Substitutions in a minibinder against a Pseudoteredinibacter LolA family protein

The target is a LolA family protein from Pseudoteredinibacter, or possibly one domain of it. Its site consists mainly of strands and loops, and the binder is a helical miniprotein of 66 residues.

Target sequence: MKMLLTSLLTGVFFLSGTVCSDDIQTKLQQQLSGIEMSPQGQFRQENQLQGIPFPIKSSGQYEFSAGILSWKNLKPVESMLVLTENKVEQYIAGEKSFSVRAEQQPILRTINQLFLSLFEHDWQALSENFELQLIQHGEQWEVQMHPKQDALKAAILSARVYGDVKIRRFEFTKSNNDQTRIWFSDENK

Starting binder: SERKREIKKNLALNLKVIKERFGDSTGPVGDNYDKVVGLSERALASDEEDRMEYALDHAAFFLITF

Folding the sequences together gives this model.
């Protein structure tokens, strides 16, 4: 008698928990499955920093290949930022300006994974660290992202990804309320 | 000129924020901090528009990098 009641409660709890979590993440990936990030293109960026009443503007080119993101600033200063999961390196005039490894700053791995997952359009990987909400308006869409874990919440308040048939814009807000907005294009200019 | 005054104000403000956020930095970030602060302070002392605009570009670049 006690064994039968325990089994029924356990069975219901397992089914409810598993179905809800996995189904939502799988549906998001399916709904956005045909939407890609161009593997190379141009960007325009605005940074709104606390204590500075005007946005800092930058622009350049990017290339993503084989888990490596190359981020080439053309303005305001010409440079190359090379990002992998474990490392960020900056080059100015072909010479390495700095190199930081994830062993030196563990939060770097999480932030690098965010950018790399975005360029891989891997919504399931993003959902491991962020609660995702899809909003669609016809051919346009927005994914709102909120960190799940306290360590990540200490760095990032929220992020948003916008697009149509491709990812077009990325925005994020740091815990200190600094804001970054990035517009992507694949036009030759 | 009005443009020169605006550049000088923005450079001074960016420099203030850089010092507040990164003043105790070491390693590669500290090396970049020393360079950008030195460049910015020399440009402000010169009061030359072109030098201050160049420094403003590098101060802005530092802030978006780190």
């Amino acid at each position: 008698m006690k064994m039968l009641l325990t089994s029924l409660l356990t069975g219901v709890f397992f089914l409810s928990g598993t179905v809800c979590s996995d189904d939502i993440q799988t549906k998001l990936q399916q709904q956005l499955s045909g939407i890609e990030m161009s593997p190379q293109g141009q960007f325009r960026q605005e940074n709104q920093l606390q204590g500075i009443p005007f946005p800092i503007k930058s622009s350049g080119q990017y290339e993503f290949s084989a888990g490596i993101l190359s981020w080439k600033n053309l303005k305001p200063v010409e440079s190359m930022l090379v990002l992998t999961e474990n490392k960020v390196e900056q080059y100015i005039a072909g010479e390495k300006s700095f190199s930081v490894r994830a062993e030196q700053q563990p939060i770097l791995r999480t932030i690098n994974q965010l950018f790399l997952s975005l360029f891989e359009h891997d919504w399931q990987a993003l959902s491991e660290n962020f609660e995702l909400q899809l909003i669609q308006h016809g051919e346009q869409w927005e994914v709102q992202m909120h960190p799940k874990q306290d360590a990540l919440k200490a760095a990032i308040l929220s992020a948003r990804v916008y697009g149509d048939v491709k990812i077009r814009r990325f925005e994020f807000t740091k815990s200190n309320n600094d804001q970054t907005r990035i517009w992507f294009s694949d036009e030759n200019k | 000129s009005e443009r020169k005054r605006e550049i000088k104000k923005n450079l001074a403000l960016n420099l203030k924020v850089i010092k507040e956020r990164f003043g105790d930095s070491t390693g590669p970030v500290g090396d970049n901090y020393d360079k950008v602060v030195g460049l910015s302070e020399r440009a402000l002392a010169s009061d030359e528009e072109d030098r201050m605009e160049y420094a403003l570009d590098h101060a802005a670049f530092f802030l978006i990098t780190f």

At the start, binder helix 1 lies along the target loop carrying Ile52 and Phe54, and helix 2 meets target Ser97 and Phe98. Helix 3 spans the strands around Ile56 and Ser79 and reaches the loop at Pro76 and Val77.

All structures and effects on binding here are a model's predictions, presumably reasonable but not measured. Each variant is compared with the parent sequence, meaning the best design so far. Substitutions always refer to the binder.

1. Ala12Glu/Ala60Lys ranks higher and becomes the parent sequence. Position 12, in helix 1, has no lasting target contact with either residue. In helix 3, Ala60 only grazes target Ile56, whereas Lys60 packs against it, probably through the hydrocarbon part of its side chain. That is a plausible source of the gain, but the substitutions are not tested separately.

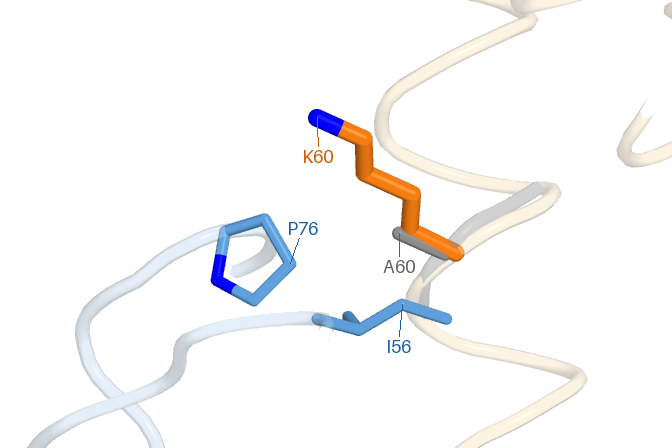
Ala60Lys near target Ile56 and Pro76, with the old side chain gray, the new one orange and target residues blue. These views use one predicted model apiece and draw its polar contacts as dashes; the text counts only contacts that most of the models share.

2. Asp47Asn leaves the ranking essentially unchanged and is not kept. This binder loop position makes no steady contact with the target as either the acid or the amide.

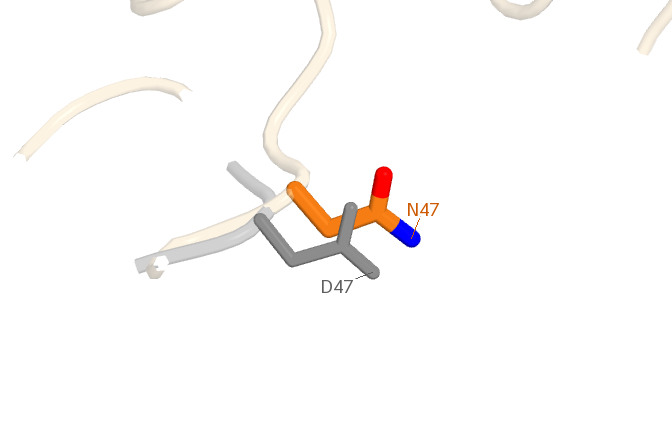
Asp47Asn, with no target residue close enough to draw.

3. Leu63Tyr/Ile64Val is strongly disfavored by the calculation. In the parent sequence, these helix 3 residues share target Ile56, with Leu63 also touching Leu49 and Ile64 touching Asn47. The variant cannot be placed reliably on the target. Tyrosine may crowd this patch and valine may underfill it, but their effects cannot be separated.

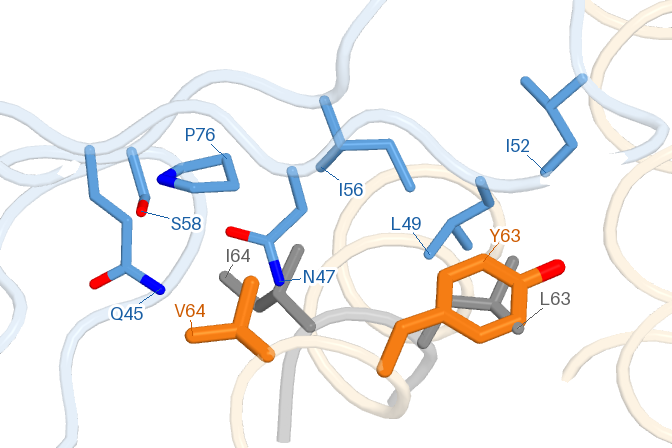
Leu63Tyr/Ile64Val near target Asn47, Leu49 and Ile56.

4. With Pro28Phe/Phe61His the modelled interaction gets stronger, and both are carried forward. In helix 2, Phe28 keeps proline's contacts with target Phe98 and Val100 and extends to Gln105. In helix 3, His61 gives up phenylalanine's packing on target Asn73 and Gln90, stays against Val77 and Ser79, and adds a hydrogen bond to Ser79. A larger nonpolar face at one patch and a polar ring at the other could both contribute.

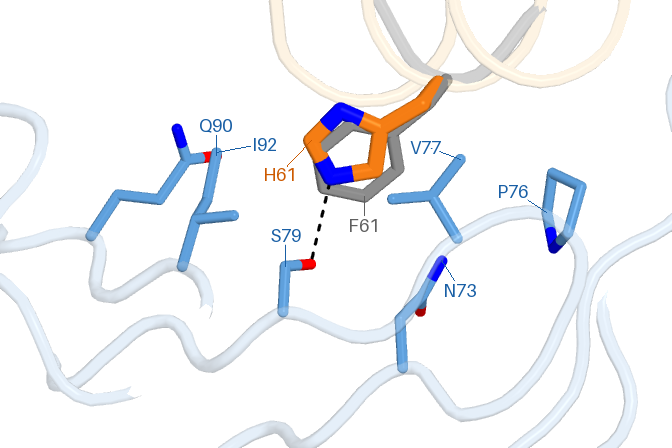
Phe61His near target Asn73, Val77, Ser79 and Gln90.

5. Val17Thr underperforms in silico and is dropped. Val17, in helix 1, rests on target Gly51 and Ile52, while threonine retains only Ile52. The two side chains are similar in shape, so the likely cost is a hydroxyl replacing a methyl against a nonpolar surface.

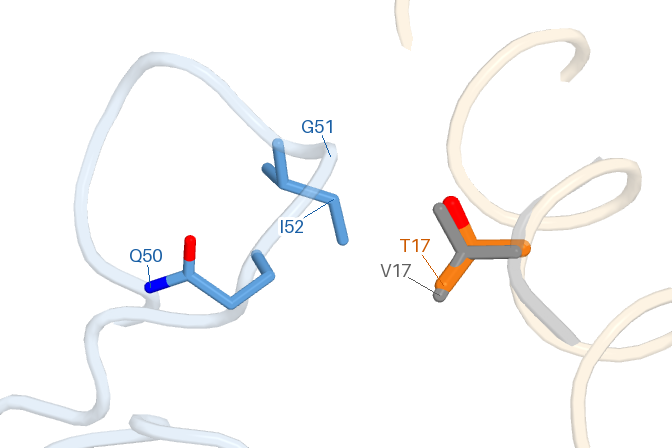
Val17Thr beside target Gln50, Gly51 and Ile52.

6. Ile64His ranks much lower and is discarded. Histidine abandons the packing on target Asn47 and Ile56, lying instead against Gln45 and hydrogen bonding to Gln45 and Ser58. Elsewhere, binder Asn32 and Thr65 gain hydrogen bonds to target Ser97 and Gln90, His61 reaches Ile92, and Val17 loses Gly51. The new polar contacts apparently cannot replace isoleucine's nonpolar fit.

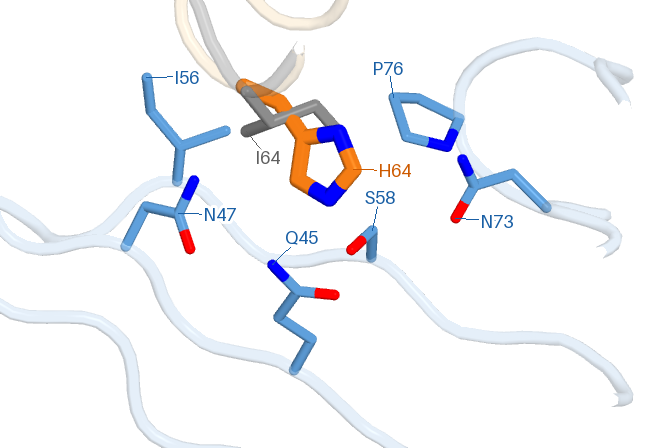
Ile64His among target Gln45, Asn47, Ile56 and Ser58.

7. Asp57Trp/Ile64Val makes the modelled interaction much weaker, and the parent sequence stays. In helix 3, Trp57 sits on target Pro76 as aspartate did, and Val64 still touches Asn47 and Ile56. The shifts elsewhere match those of variant 6. These contacts do not explain the drop, although Ile64Val has now appeared in two strongly disfavored pairs.

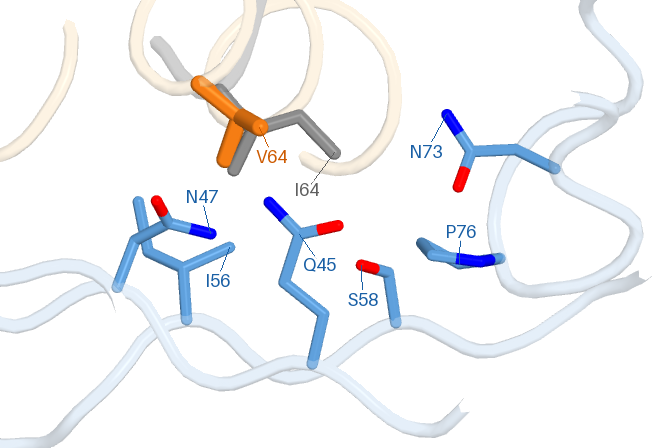
Ile64Val near target Asn47, Ile56 and Ser58.

8. Glu48Asp performs about like the parent sequence and is not adopted. It shortens a binder loop side chain while preserving the charge, and neither form engages the target consistently.

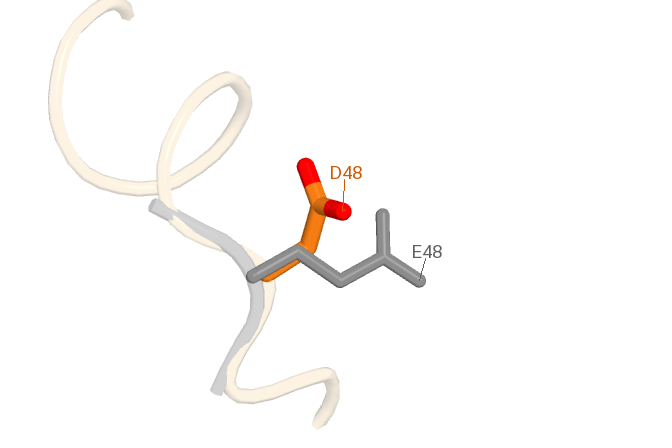
Glu48Asp, with no target residue near enough to show.

9. Val17Ser/Phe28Glu underperforms badly in silico and is set aside. Ser17 keeps target Ile52 but loses Gly51. Glu28 still touches Phe98, but trades Val100 and Gln105 for Ser99, hydrogen bonding to its backbone, while binder Asn32 gains a bond to Ser97. Both substitutions put polar groups against nonpolar target side chains, so either could be costly.

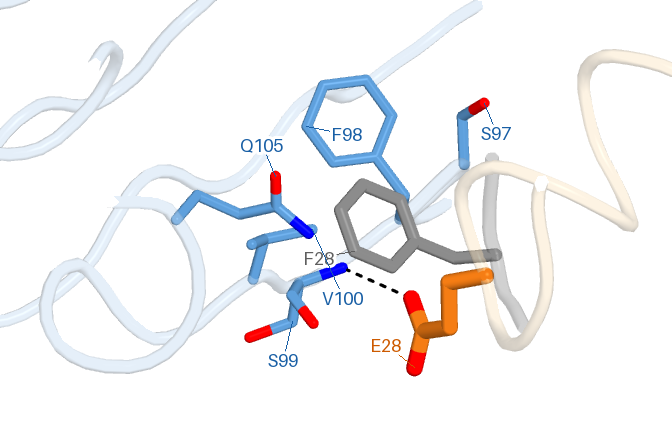
Phe28Glu near target Phe98, Ser99, Val100 and Gln105.

10. Val17Leu/Arg21Ile ranks far lower and is not retained. In the parent sequence, Arg21 of helix 1 lies on target Leu49, hydrogen bonds to the Gln50 backbone and forms a salt bridge with Asp178. The variant has no trustworthy bound arrangement. Isoleucine cannot supply arginine's polar interactions, though the larger leucine beside target Gly51 and Ile52 may also interfere.

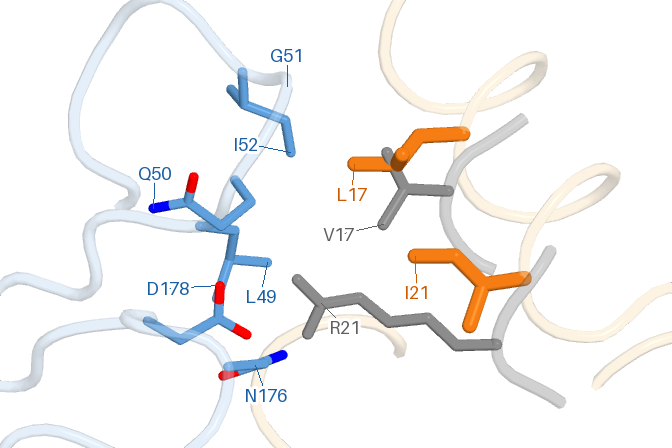
Val17Leu/Arg21Ile near target Gln50, Ile52 and Asp178.

11. The calculation heavily disfavors Phe66Glu, which is dropped. The binder's terminal phenylalanine packs against target Phe98, whereas glutamate merely brushes Phe98 and Gln90. Binder Thr65 also loses Phe98, and Phe28 shifts from Val100 toward Ser97. New contacts from binder Val29 to Phe98 and from Asn32 to the Ser97 backbone do not compensate, suggesting that the aromatic pairing holds this end in place.

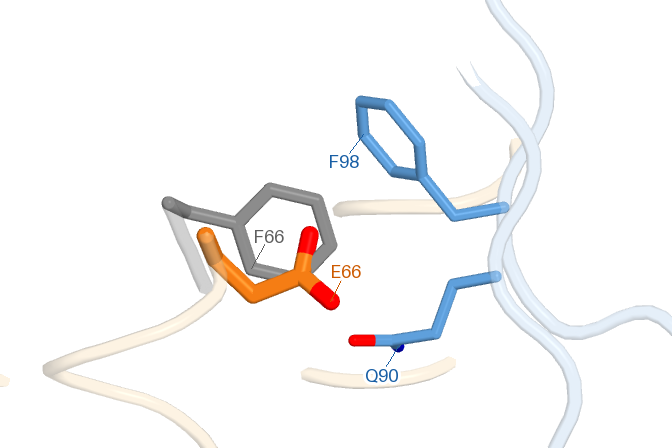
Phe66Glu beside target Gln90 and Phe98.

12. Phe28Pro/Lys60Ala, which restores two starting residues, weakens the modelled interaction and is not kept. Pro28 holds target Phe98 but loses Val100 and Gln105. Ala60 still packs on Ile56 here, and binder Thr65 gains a hydrogen bond to Gln90. The contacts point toward position 28, without isolating it.

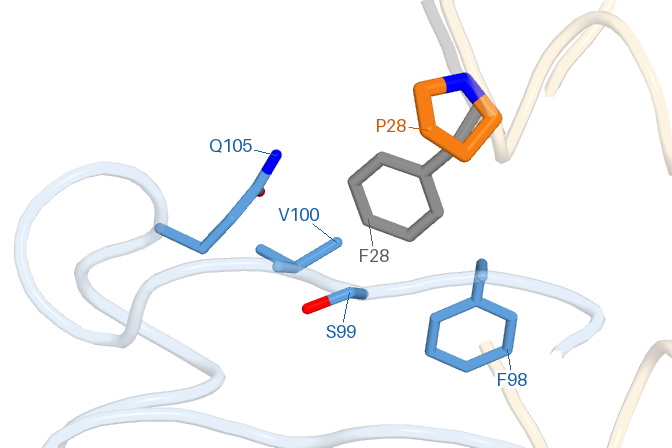
Phe28Pro near target Phe98, Val100 and Gln105.

13. Ile64Glu falls far below the parent sequence in the ranking and is discarded. Glutamate leaves target Ile56, packs on Gln45 and hydrogen bonds to Asn47, Ser58 and Asn73, with the same shifts elsewhere as in variant 6. As with histidine, polar bonds seem a poor exchange for nonpolar packing, and partly burying a charge may add to the cost.

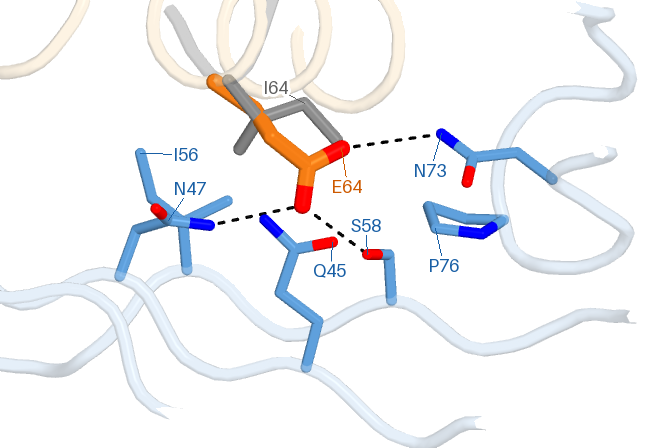
Ile64Glu among target Asn47, Ile56, Ser58 and Asn73.

14. Arg21Val/Leu63Glu is strongly disfavored in silico, so the parent sequence stands. No dependable complex emerges. Valine cannot reproduce arginine's bonds to target Gln50 and Asp178, and glutamate would bring a charge to Leu49 and Ile56. Either could account for the result.

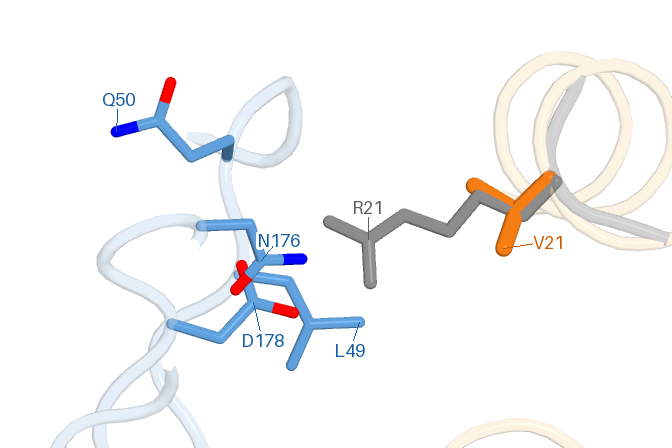
Arg21Val, with the variant laid onto the earlier design's pose, near target Leu49, Gln50 and Asp178.

15. With Arg21Met/Phe28Pro the modelled interaction gets far weaker, and neither is kept. Met21 only skims target Asn176 and Asp178, losing the salt bridge, the Gln50 hydrogen bond and the Leu49 packing. Pro28 retains Phe98 and Val100 but not Gln105. The milder decline of variant 12, which also carries Pro28, suggests that losing arginine matters considerably.

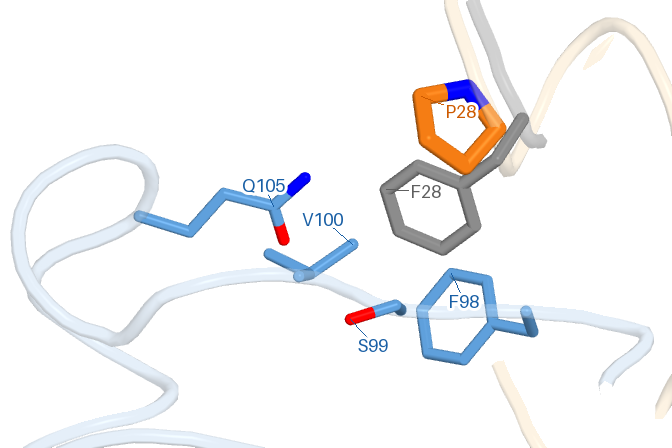
Phe28Pro beside target Phe98, Ser99 and Val100.

16. Leu63Thr ranks lower and is not carried forward. Threonine still touches target Leu49 and Ile56, but neighboring binder Ile64 loses Asn47. A shorter, more polar side chain probably fills this hydrophobic patch less well.

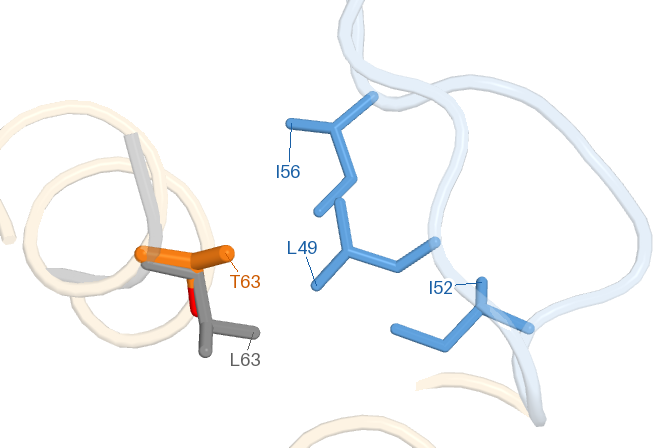
Leu63Thr near target Leu49, Ile52 and Ile56.

17. Asn14Phe outperforms the parent sequence in silico and replaces it. Asn14, in helix 1, scarcely reaches target Ile52 and Ile56, while phenylalanine packs against both and against Phe54. Binder Asn10 gains contact with Phe54, Asn32 with Ser97 and His61 with Ile92, as Leu13 loses Pro53 and Val17 loses Gly51. The ring likely fills a hydrophobic space that the small amide left open.

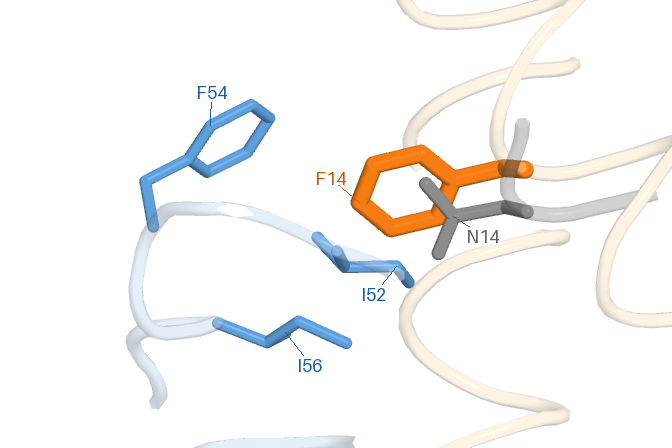
Asn14Phe against target Ile52, Phe54 and Ile56.

Variant 17 is the best design overall, carrying Ala12Glu/Asn14Phe/Pro28Phe/Ala60Lys/Phe61His. It ranks far higher than the starting binder, and its interface is predicted with confidence.

Final binder: SERKREIKKNLELFLKVIKERFGDSTGFVGDNYDKVVGLSERALASDEEDRMEYALDHAKHFLITF

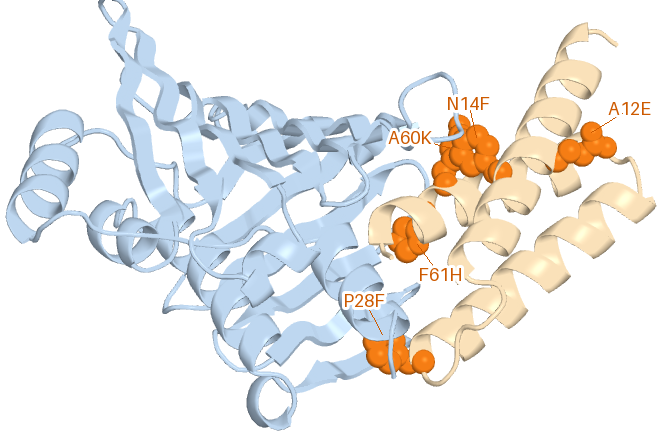
The final complex, with the target pale blue, the binder pale orange and side chains that differ from the start as orange spheres.

The predictions favor nonpolar cover on two target patches. Around target Leu49, Ile52, Phe54 and Ile56, they prefer binder Phe14, Val17, Leu63 and Ile64. At target Phe98 they prefer Phe66, alongside Phe28, which also reaches Val100, although Phe28 is only tested in pairs.

The favored polar residues have specific partners. Binder Arg21 links the target's Gln50 backbone and Asp178, despite the like charge of nearby Lys174, and every pair that removes it ranks far lower. Binder His61 bonds to target Ser79 and Lys60 lies along Ile56, though neither is tested alone. Conservative changes at binder loop positions 47 and 48 make little difference.

The calculations argue against polar or charged replacements at binder positions 17, 63, 64 and 66. Position 64 is the clearest case, where added hydrogen bonds do not make up for lost hydrophobic packing.